Designing a minibinder for a Sphingobacterium lipocalin-like protein

The target is a lipocalin-like domain-containing protein from Sphingobacterium.

Target sequence: MIVVTKMAVTSLYAKNQVMRSISKLLTLLAYIVSVGCSKETANHNLYLEGIYSGKFIVSYKNQDQTFTGDVTVRFKADSFFCTANKNRFPAGGSGTYEINGDQIIFKDKNVWTADFDWALILNHNYTYLVNGNDLTLTKAPHQHNSYIYKLTKD

Starting binder sequence: MGEVERIVAEKYPNIIVSGFNGIIDIAIDGEPSEELVERLKEKFDVEDPYILNLEGFDEAYVYEVLPEDVTVEEVLEVIVEVIEELESQ

Modelled complex:
């Protein structure tokens, strides 16, 4: 027997969803191949340092909606702090991180509620790309959603 | 905009199924057994888990599920069925 309990939330309701893991798997494999071919030595012992500011961009393709929010991410040694705003774009995050190849892995240490899209938290794996002072963090492709931090070092 | 839909089975308060904008997630308090994870992967396309600190949970293991034409309730029903099958062995 299943009891459905609706939490008191202010978020909008998500409708019936369609998702395909094969698309995600193929995209992840493409990322892995790229890393394996070219980059292992470039990322040894990298730490990001300083304050990066820019935009967090979220696309919910099923609803044809795009959201953008201002964001700042501070890196200091193996620690990070990501700002949040009242609309949760992004929700923020803070804790430790490590870099492994072209991936950056955030380990958020905060406690969260279950009333929002947890991908809005800066947590877990992103592909990162550094080009001069520009830093782009891209969550692994999702069939229906995309989450991107486009940042510039202050 | 979508709404967050969340359900919990009364018998299994350590499991939350949550839906938002085309994503269905299974959050389980504590590392699930290998058998449970294997059975869930037989039923769903499930990504490798990540850790999230959820209020009321010690350490949530979160699995993103990619169902077609299923509801949050249907996903929870399948999970409960799997757990009960494993418990009956």
């Amino acid at each position: 027997m299943i009891v459905v309990t609706k939490m008191a939330v202010t978020s909008l309701y998500a409708k019936n969803q369609v998702m395909r893991s094969i698309s995600k798997l193929l995209t992840l494999l493409a990322y892995i191949v790229s890393v394996g071919c070219s980059k292992e030595t470039a990322n040894h012992n990298l730490y990001l340092e300083g304050i990066y500011s820019g935009k967090f961009i979220v696309s919910y393709k099923n609803q044809d909606q795009t959201f953008t929010g201002d964001v700042t991410v501070r890196f200091k040694a193996d620690s990070f702090f990501c700002t949040a705003n009242k609309n949760r774009f992004p929700a923020g995050g803070s804790g430790t991180y490590e870099i492994n190849g072209d991936q950056i892995i955030f380990k958020d240490k905060n406690v969260w509620t279950a009333d929002f899209d947890w991908a809005l938290i800066l947590n877990h794996n992103y592909t990162y790309l550094v080009n001069g002072n520009d830093l782009t963090l891209t969550k692994a492709p999702h069939q229906h959603n995309s989450y991107i931090y486009k940042l510039t070092k202050d | 905009m979508g709404e967050v839909e969340r359900i919990v089975a009364e018998k299994y308060p350590n499991i939350i199924v949550s839906g938002f904008n085309g994503i269905i997630d299974i959050a389980i308090d504590g590392e699930p057994s290998e058998e449970l994870v294997e059975r869930l992967k037989e039923k769903f396309d499930v990504e490798d888990p990540y850790i999230l600190n959820l209020e009321g949970f010690d350490e949530a293991y979160v699995y993103e599920v990619l169902p077609e034409d299923v509801t949050v309730e249907e996903v929870l029903e399948v999970i409960v069925e799997v757990i009960e099958e494993l418990e009956s062995q």

Every structure here, and every gain, loss or tie, is computed rather than measured.

The first mutant combines L54Y and L76A and is predicted to bind worse than the starting design. In a binder loop, the tyrosine keeps the leucine's contact with target W118 and also reaches T113 and A114. In the second helix, alanine gives up the hold that L76 has on target I2. The pose shifts, and either the added bulk or the lost hydrophobic contact could be responsible.

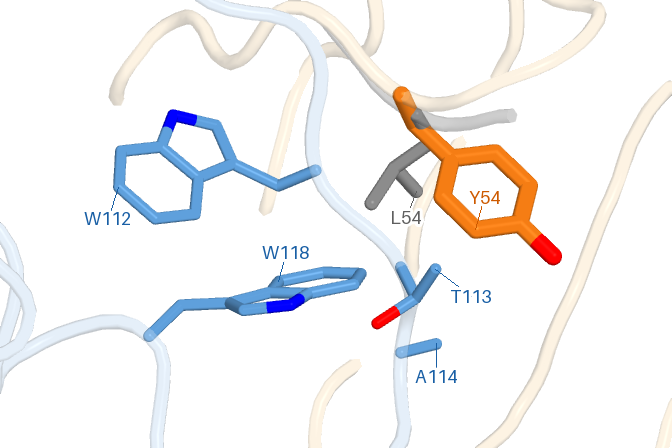
L54Y beside target W112, T113, A114 and W118, with the old side chain gray, the new one orange and target residues blue. Here and below, any dashes link polar atoms that lie close in one sampled model; only those that persist from model to model count as bonds in the text.

E55V with E68K leaves predicted binding about the same. Binder position 55 hydrogen-bonds to target W112 backbone to backbone, which valine can still do while also touching V111. Position 68 has no stable partner with either charge. The starting design remains the current lead.

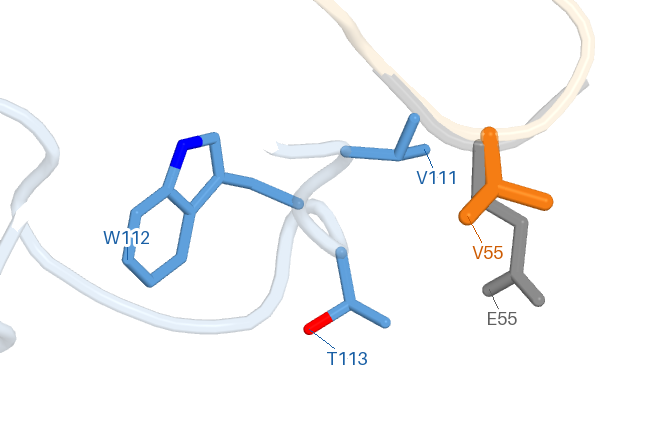
E55V with target V111, W112 and T113.

L52F is disfavored by the calculation. The leucine, on the binder's fourth strand, lies against target W112 and W118. Phenylalanine keeps both and adds I121, but the pose moves and neighboring binder I51 loses its backbone hydrogen bond to target N123. The ring may be too large to fit without displacing the strand.

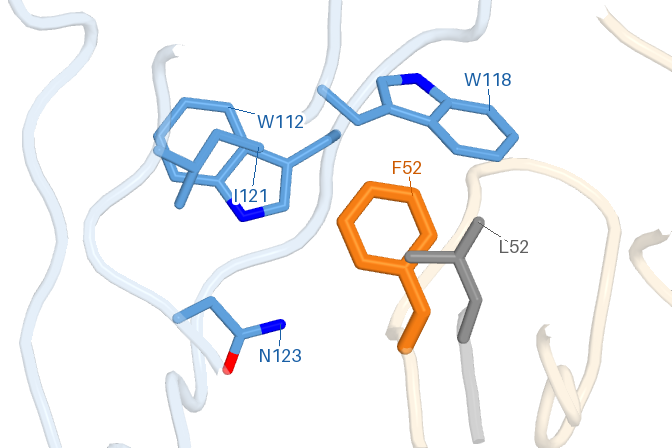
L52F among target W112, W118, I121 and N123.

E5Y makes no appreciable difference to the prediction. Although the pose shifts, neither glutamate nor tyrosine at this first-strand position engages the target consistently. The mutation is not kept.

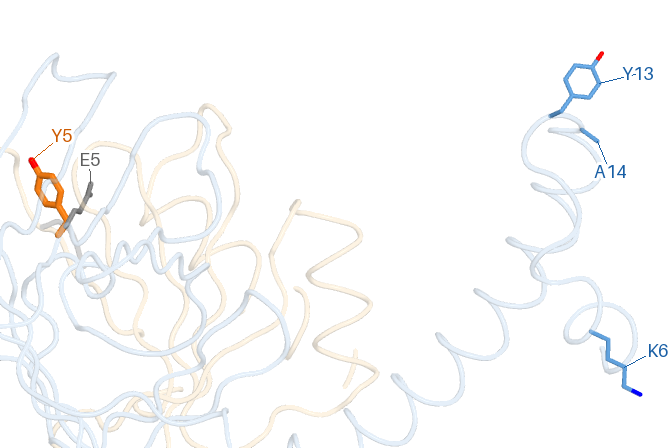
E5Y with target K6, Y13 and A14.

E5Y together with D25R is predicted to bind better and becomes the current lead. On the binder's third strand, arginine preserves the aspartate's contact with target W118 and adds a salt bridge to D117, so a negative charge near an acidic residue gives way to a complementary one. Y5 now rests against target K6. Since E5Y alone is neutral, D25R is the likely source of the gain, though the tyrosine may help in combination.

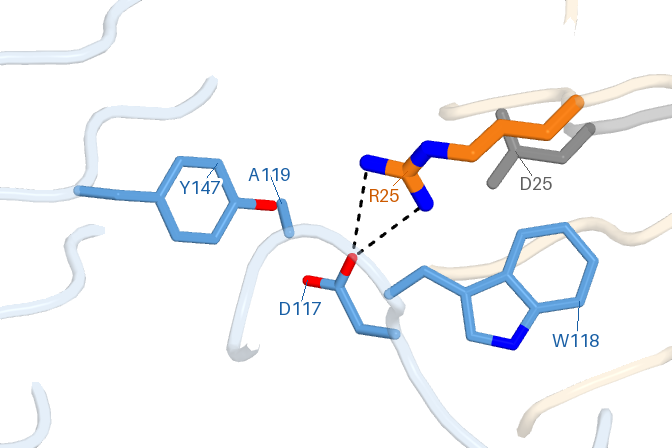
D25R with target D117, W118, A119 and Y147.

With I7A and N53S, the calculation shows no clear preference. Alanine only grazes the target's N-terminal strand, where isoleucine leans on V4. Serine keeps the asparagine's contact with target V111 and its backbone hydrogen bond to W112. Neither original side chain appears essential, and the current lead stays.

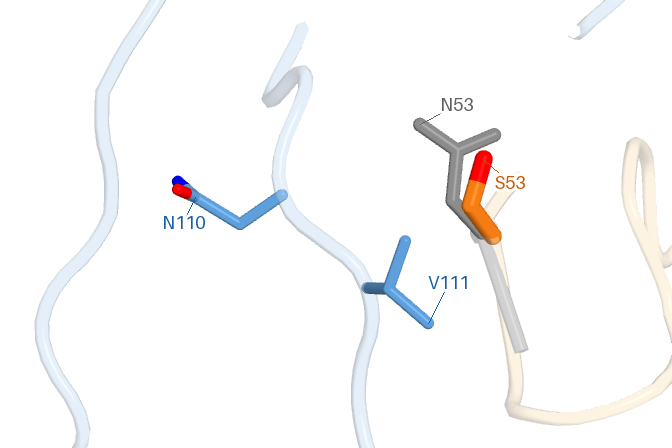
N53S near target N110 and V111, with the old binder laid onto the new pose.

K11E is also neutral in the calculation and is not kept. This binder loop position makes no lasting target contact before or after, so the reversed charge has no evident partner to attract or repel.

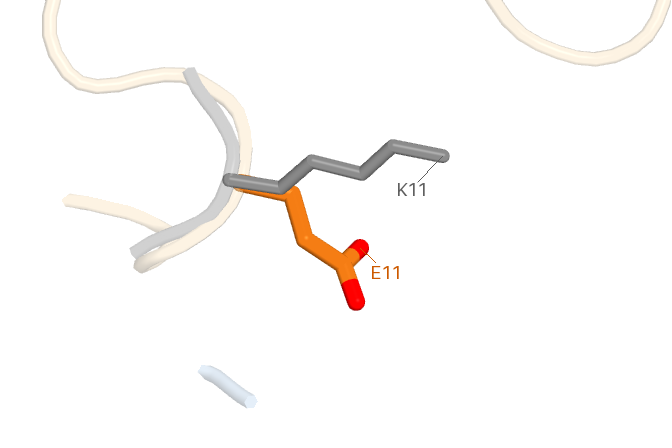
K11E, with no target residue close enough to draw.

The mutant carrying Y5F, I7E and I23N is predicted to bind far worse. It yields no reliable pose, so its contacts cannot be read. In the current lead, these positions touch target K6, V4 and N145, respectively. Replacing two isoleucines with polar residues could harm the interface or the binder's own strands, but the three mutations cannot be separated.

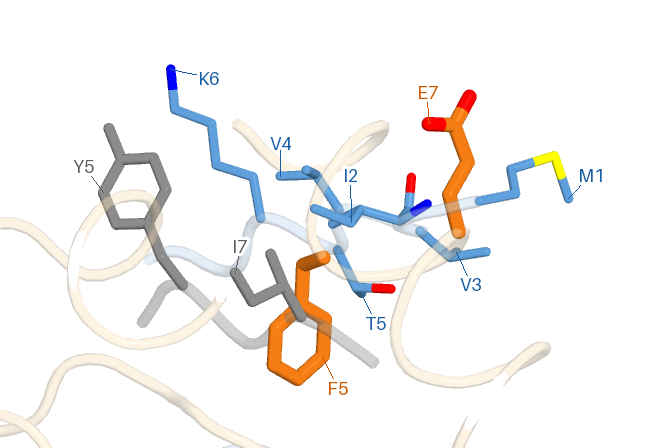
Y5F and I7E along target M1 through K6, with the mutant laid onto the earlier design's pose.

E55D ties with the current lead in the calculation and is left behind. The pose shifts, yet the backbone hydrogen bond to target W112 survives, as it does with valine. The main chain appears to matter more here than the side chain.

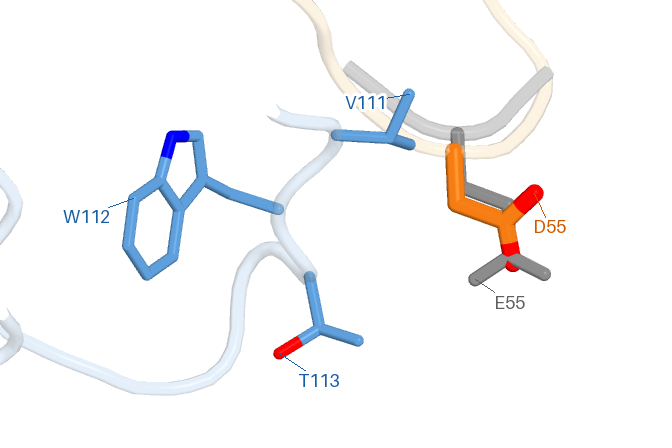
E55D with target V111, W112 and T113.

The calculation strongly disfavors the combination of G2A, E3S and L54Q. At the binder's N-terminus, position 2 loses its faint contact with target V9 and Q63, and position 3 lets go of A8. Glutamine at 54 touches target A114 and W118 but no longer W112. A polar amide is plausibly a poor substitute for leucine between these tryptophans, although the N-terminal changes may contribute as much.

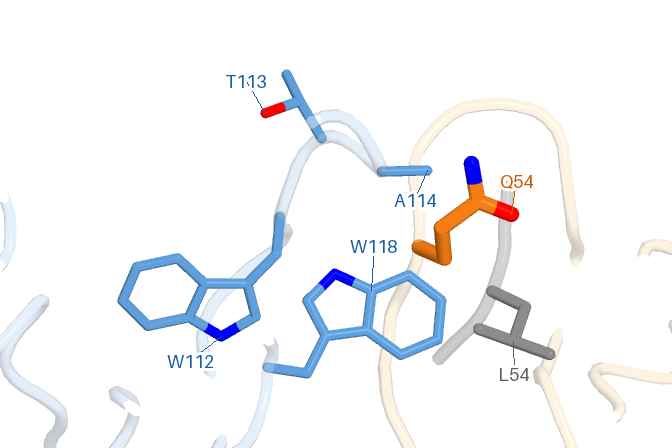
L54Q with target W112, T113, A114 and W118.

R6H, V8I and L52N together are predicted to bind much worse. Position 6 trades target M7 for A114, and position 8 loses its backbone hydrogen bond to target V3. N52 merely brushes the tryptophans that leucine sits against. Binder N53 gains hydrogen bonds to the backbone of target D108 and N110, but these apparently cannot offset the weaker strand pairing and hydrophobic packing.

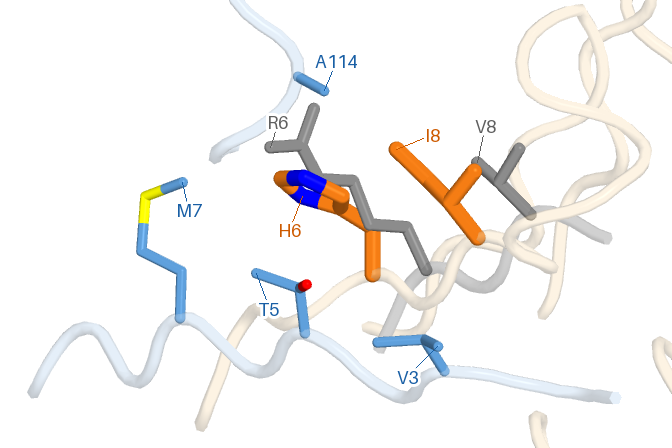
R6H and V8I with target V3, T5, M7 and A114.

E35L is favored by the calculation and becomes the current lead. The position lies in the binder's first helix, with no steady target contact in either form. Elsewhere, binder V4 moves from target D115 and F116 to A114, while binder I16 picks up A114 and F20 picks up D115. The contacts do not readily explain the gain, which may be an indirect effect on the binder's fold.

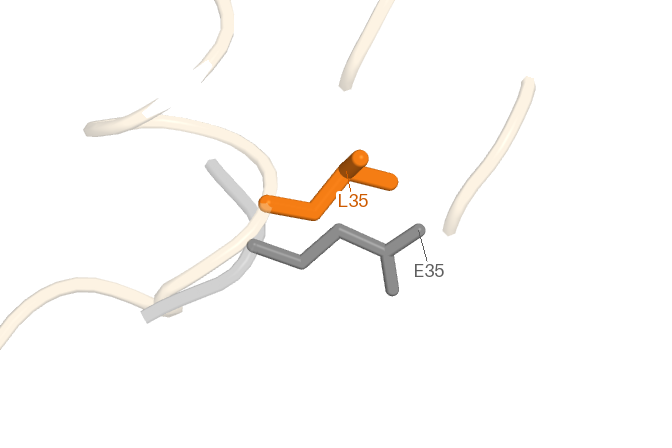
E35L, with the old binder laid onto the new pose and no target residue close enough to draw.

Y5N, G19R and L66Q give a mutant that is predicted to bind better, and all three are carried forward. Leucine at loop position 66 only skims target P141, whereas glutamine hydrogen-bonds to H142 and makes a backbone hydrogen bond with Q143, suiting this polar loop. N5 keeps the contact with target K6 but drops V4, and R19 finds no steady partner. The binder's N-terminus also gains contacts: M1 meets target T10, G2 pairs with the backbone of V9, and E3 meets K6. Either region could account for the improvement.

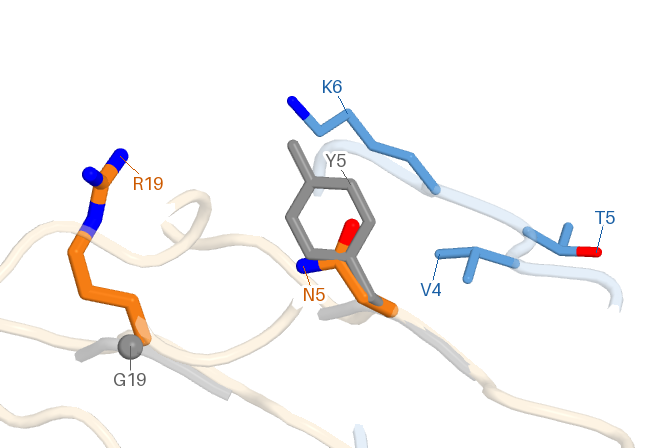
Y5N and G19R, with target V4, T5 and K6.

F20L, Y50W and E87D are disfavored as a set by the calculation. Binder F20, on the second strand, spans target V9, D115, F116 and D117, and leucine retains only V9 and F116. Tryptophan at 50 adds target W118 and A119 to the existing H124 contact, while D87 loses a marginal touch on target M1 and I2. Binder N21 also loses its backbone hydrogen bond to target N145. Reduced coverage at position 20 is one plausible cause.

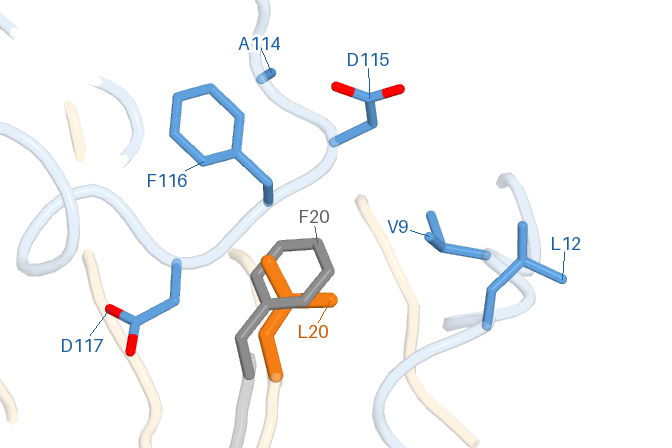
F20L with target V9, L12 and A114 through D117.

Predicted binding falls sharply with R6K and L76F. Binder R6 pairs with the backbone of target T5, but lysine only grazes A114. Phenylalanine at 76 loses the leucine's contact with target V4. The pose shifts and the contacts of binder M1, G2 and E3 with target T10, V9 and K6 disappear, suggesting that one or both mutations unseat the paired strands.

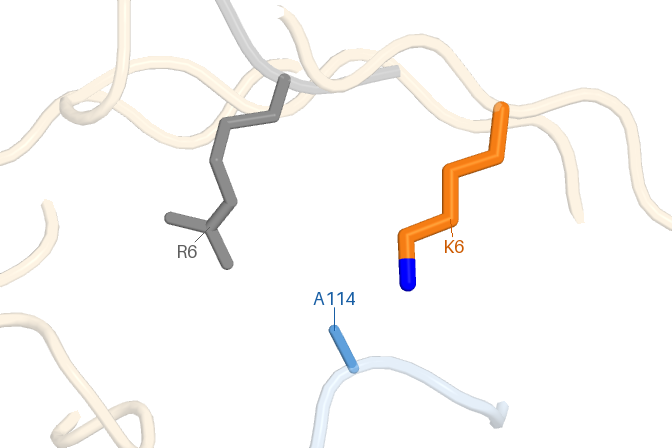
R6K near target A114, with the old binder laid onto the new pose.

N21F with F44Y is predicted to bind worse. In a binder loop, F21 keeps target Y60 and reaches Q63 and F67, but the backbone hydrogen bond to N145 is gone. Position 44, in the first helix, has no stable target contact either way. The pose shifts and the same N-terminal contacts are lost, which may outweigh the new aromatic packing.

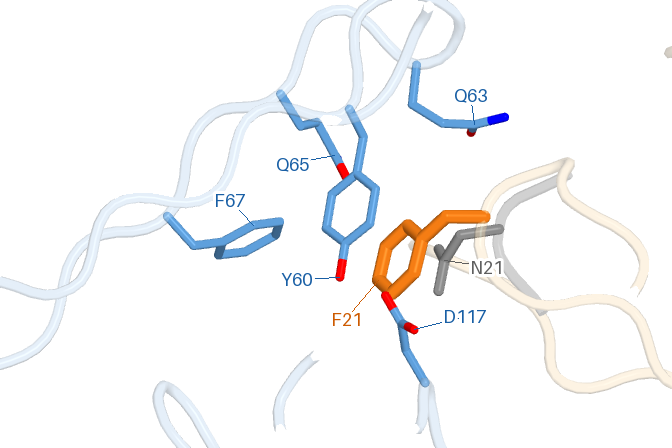
N21F with target Y60, Q63, Q65, F67 and D117, with the old binder laid onto the new pose.

The mutant with F20A, E73D and L76F is heavily disfavored by the calculation. Alanine at 20 retains only target D117. In the second helix, the shorter D73 lacks the glutamate's salt bridge to target K6, and F76 again fails to meet V4. The pose moves and the N-terminal contacts go once more. Any of the three mutations could contribute.

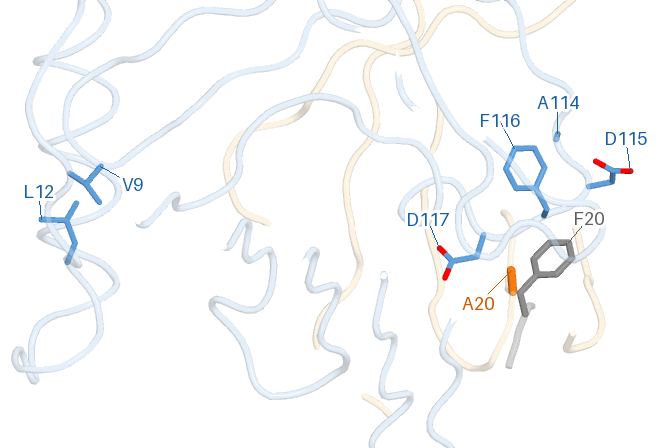
F20A with target V9, L12 and A114 through D117.

The best design overall is the current lead, which differs from the start by E5N, G19R, D25R, E35L and L66Q. It is predicted to bind far better than the starting design, and its interface is modelled with confidence.

Final binder sequence: MGEVNRIVAEKYPNIIVSRFNGIIRIAIDGEPSELLVERLKEKFDVEDPYILNLEGFDEAYVYEVQPEDVTVEEVLEVIVEVIEELESQ

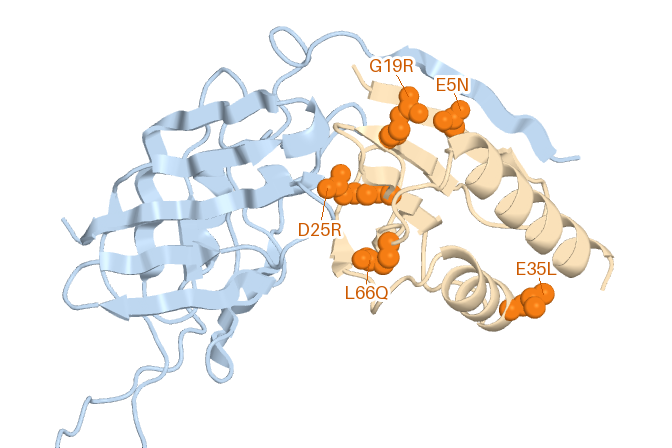
The final complex, with the target pale blue, the binder pale orange and the side chains that differ from the start as orange spheres.

The predictions favor a binder that pairs with the target's N-terminal strand, with binder G2, V4, R6 and V8 bonded through the backbone to target V9, M7, T5 and V3. Alongside, binder E3 and E73 form salt bridges with target K6, and L76 covers target V4. Around target W112 and W118, the favored designs keep leucines at binder positions 52 and 54, with arginine at 25 to pair with target D117. They also keep the broad ring of F20 across target V9 and D115 to D117, and have hydrogen-bonding residues at 21 and 66 facing the target's H142 to N145 segment.

Binder positions 53 and 55 tolerate the substitutions tried, which preserve their backbone bonds to target W112. The clearest change to avoid is a bulkier residue at 52. Smaller residues at 20, polar ones at 7, 23, 52 or 54, and replacements of R6, N21, E73 or L76 also warrant caution, though they are disfavored only in combination with other mutations. Extra side-chain contacts tend not to pay in these predictions when backbone hydrogen bonds are lost with them.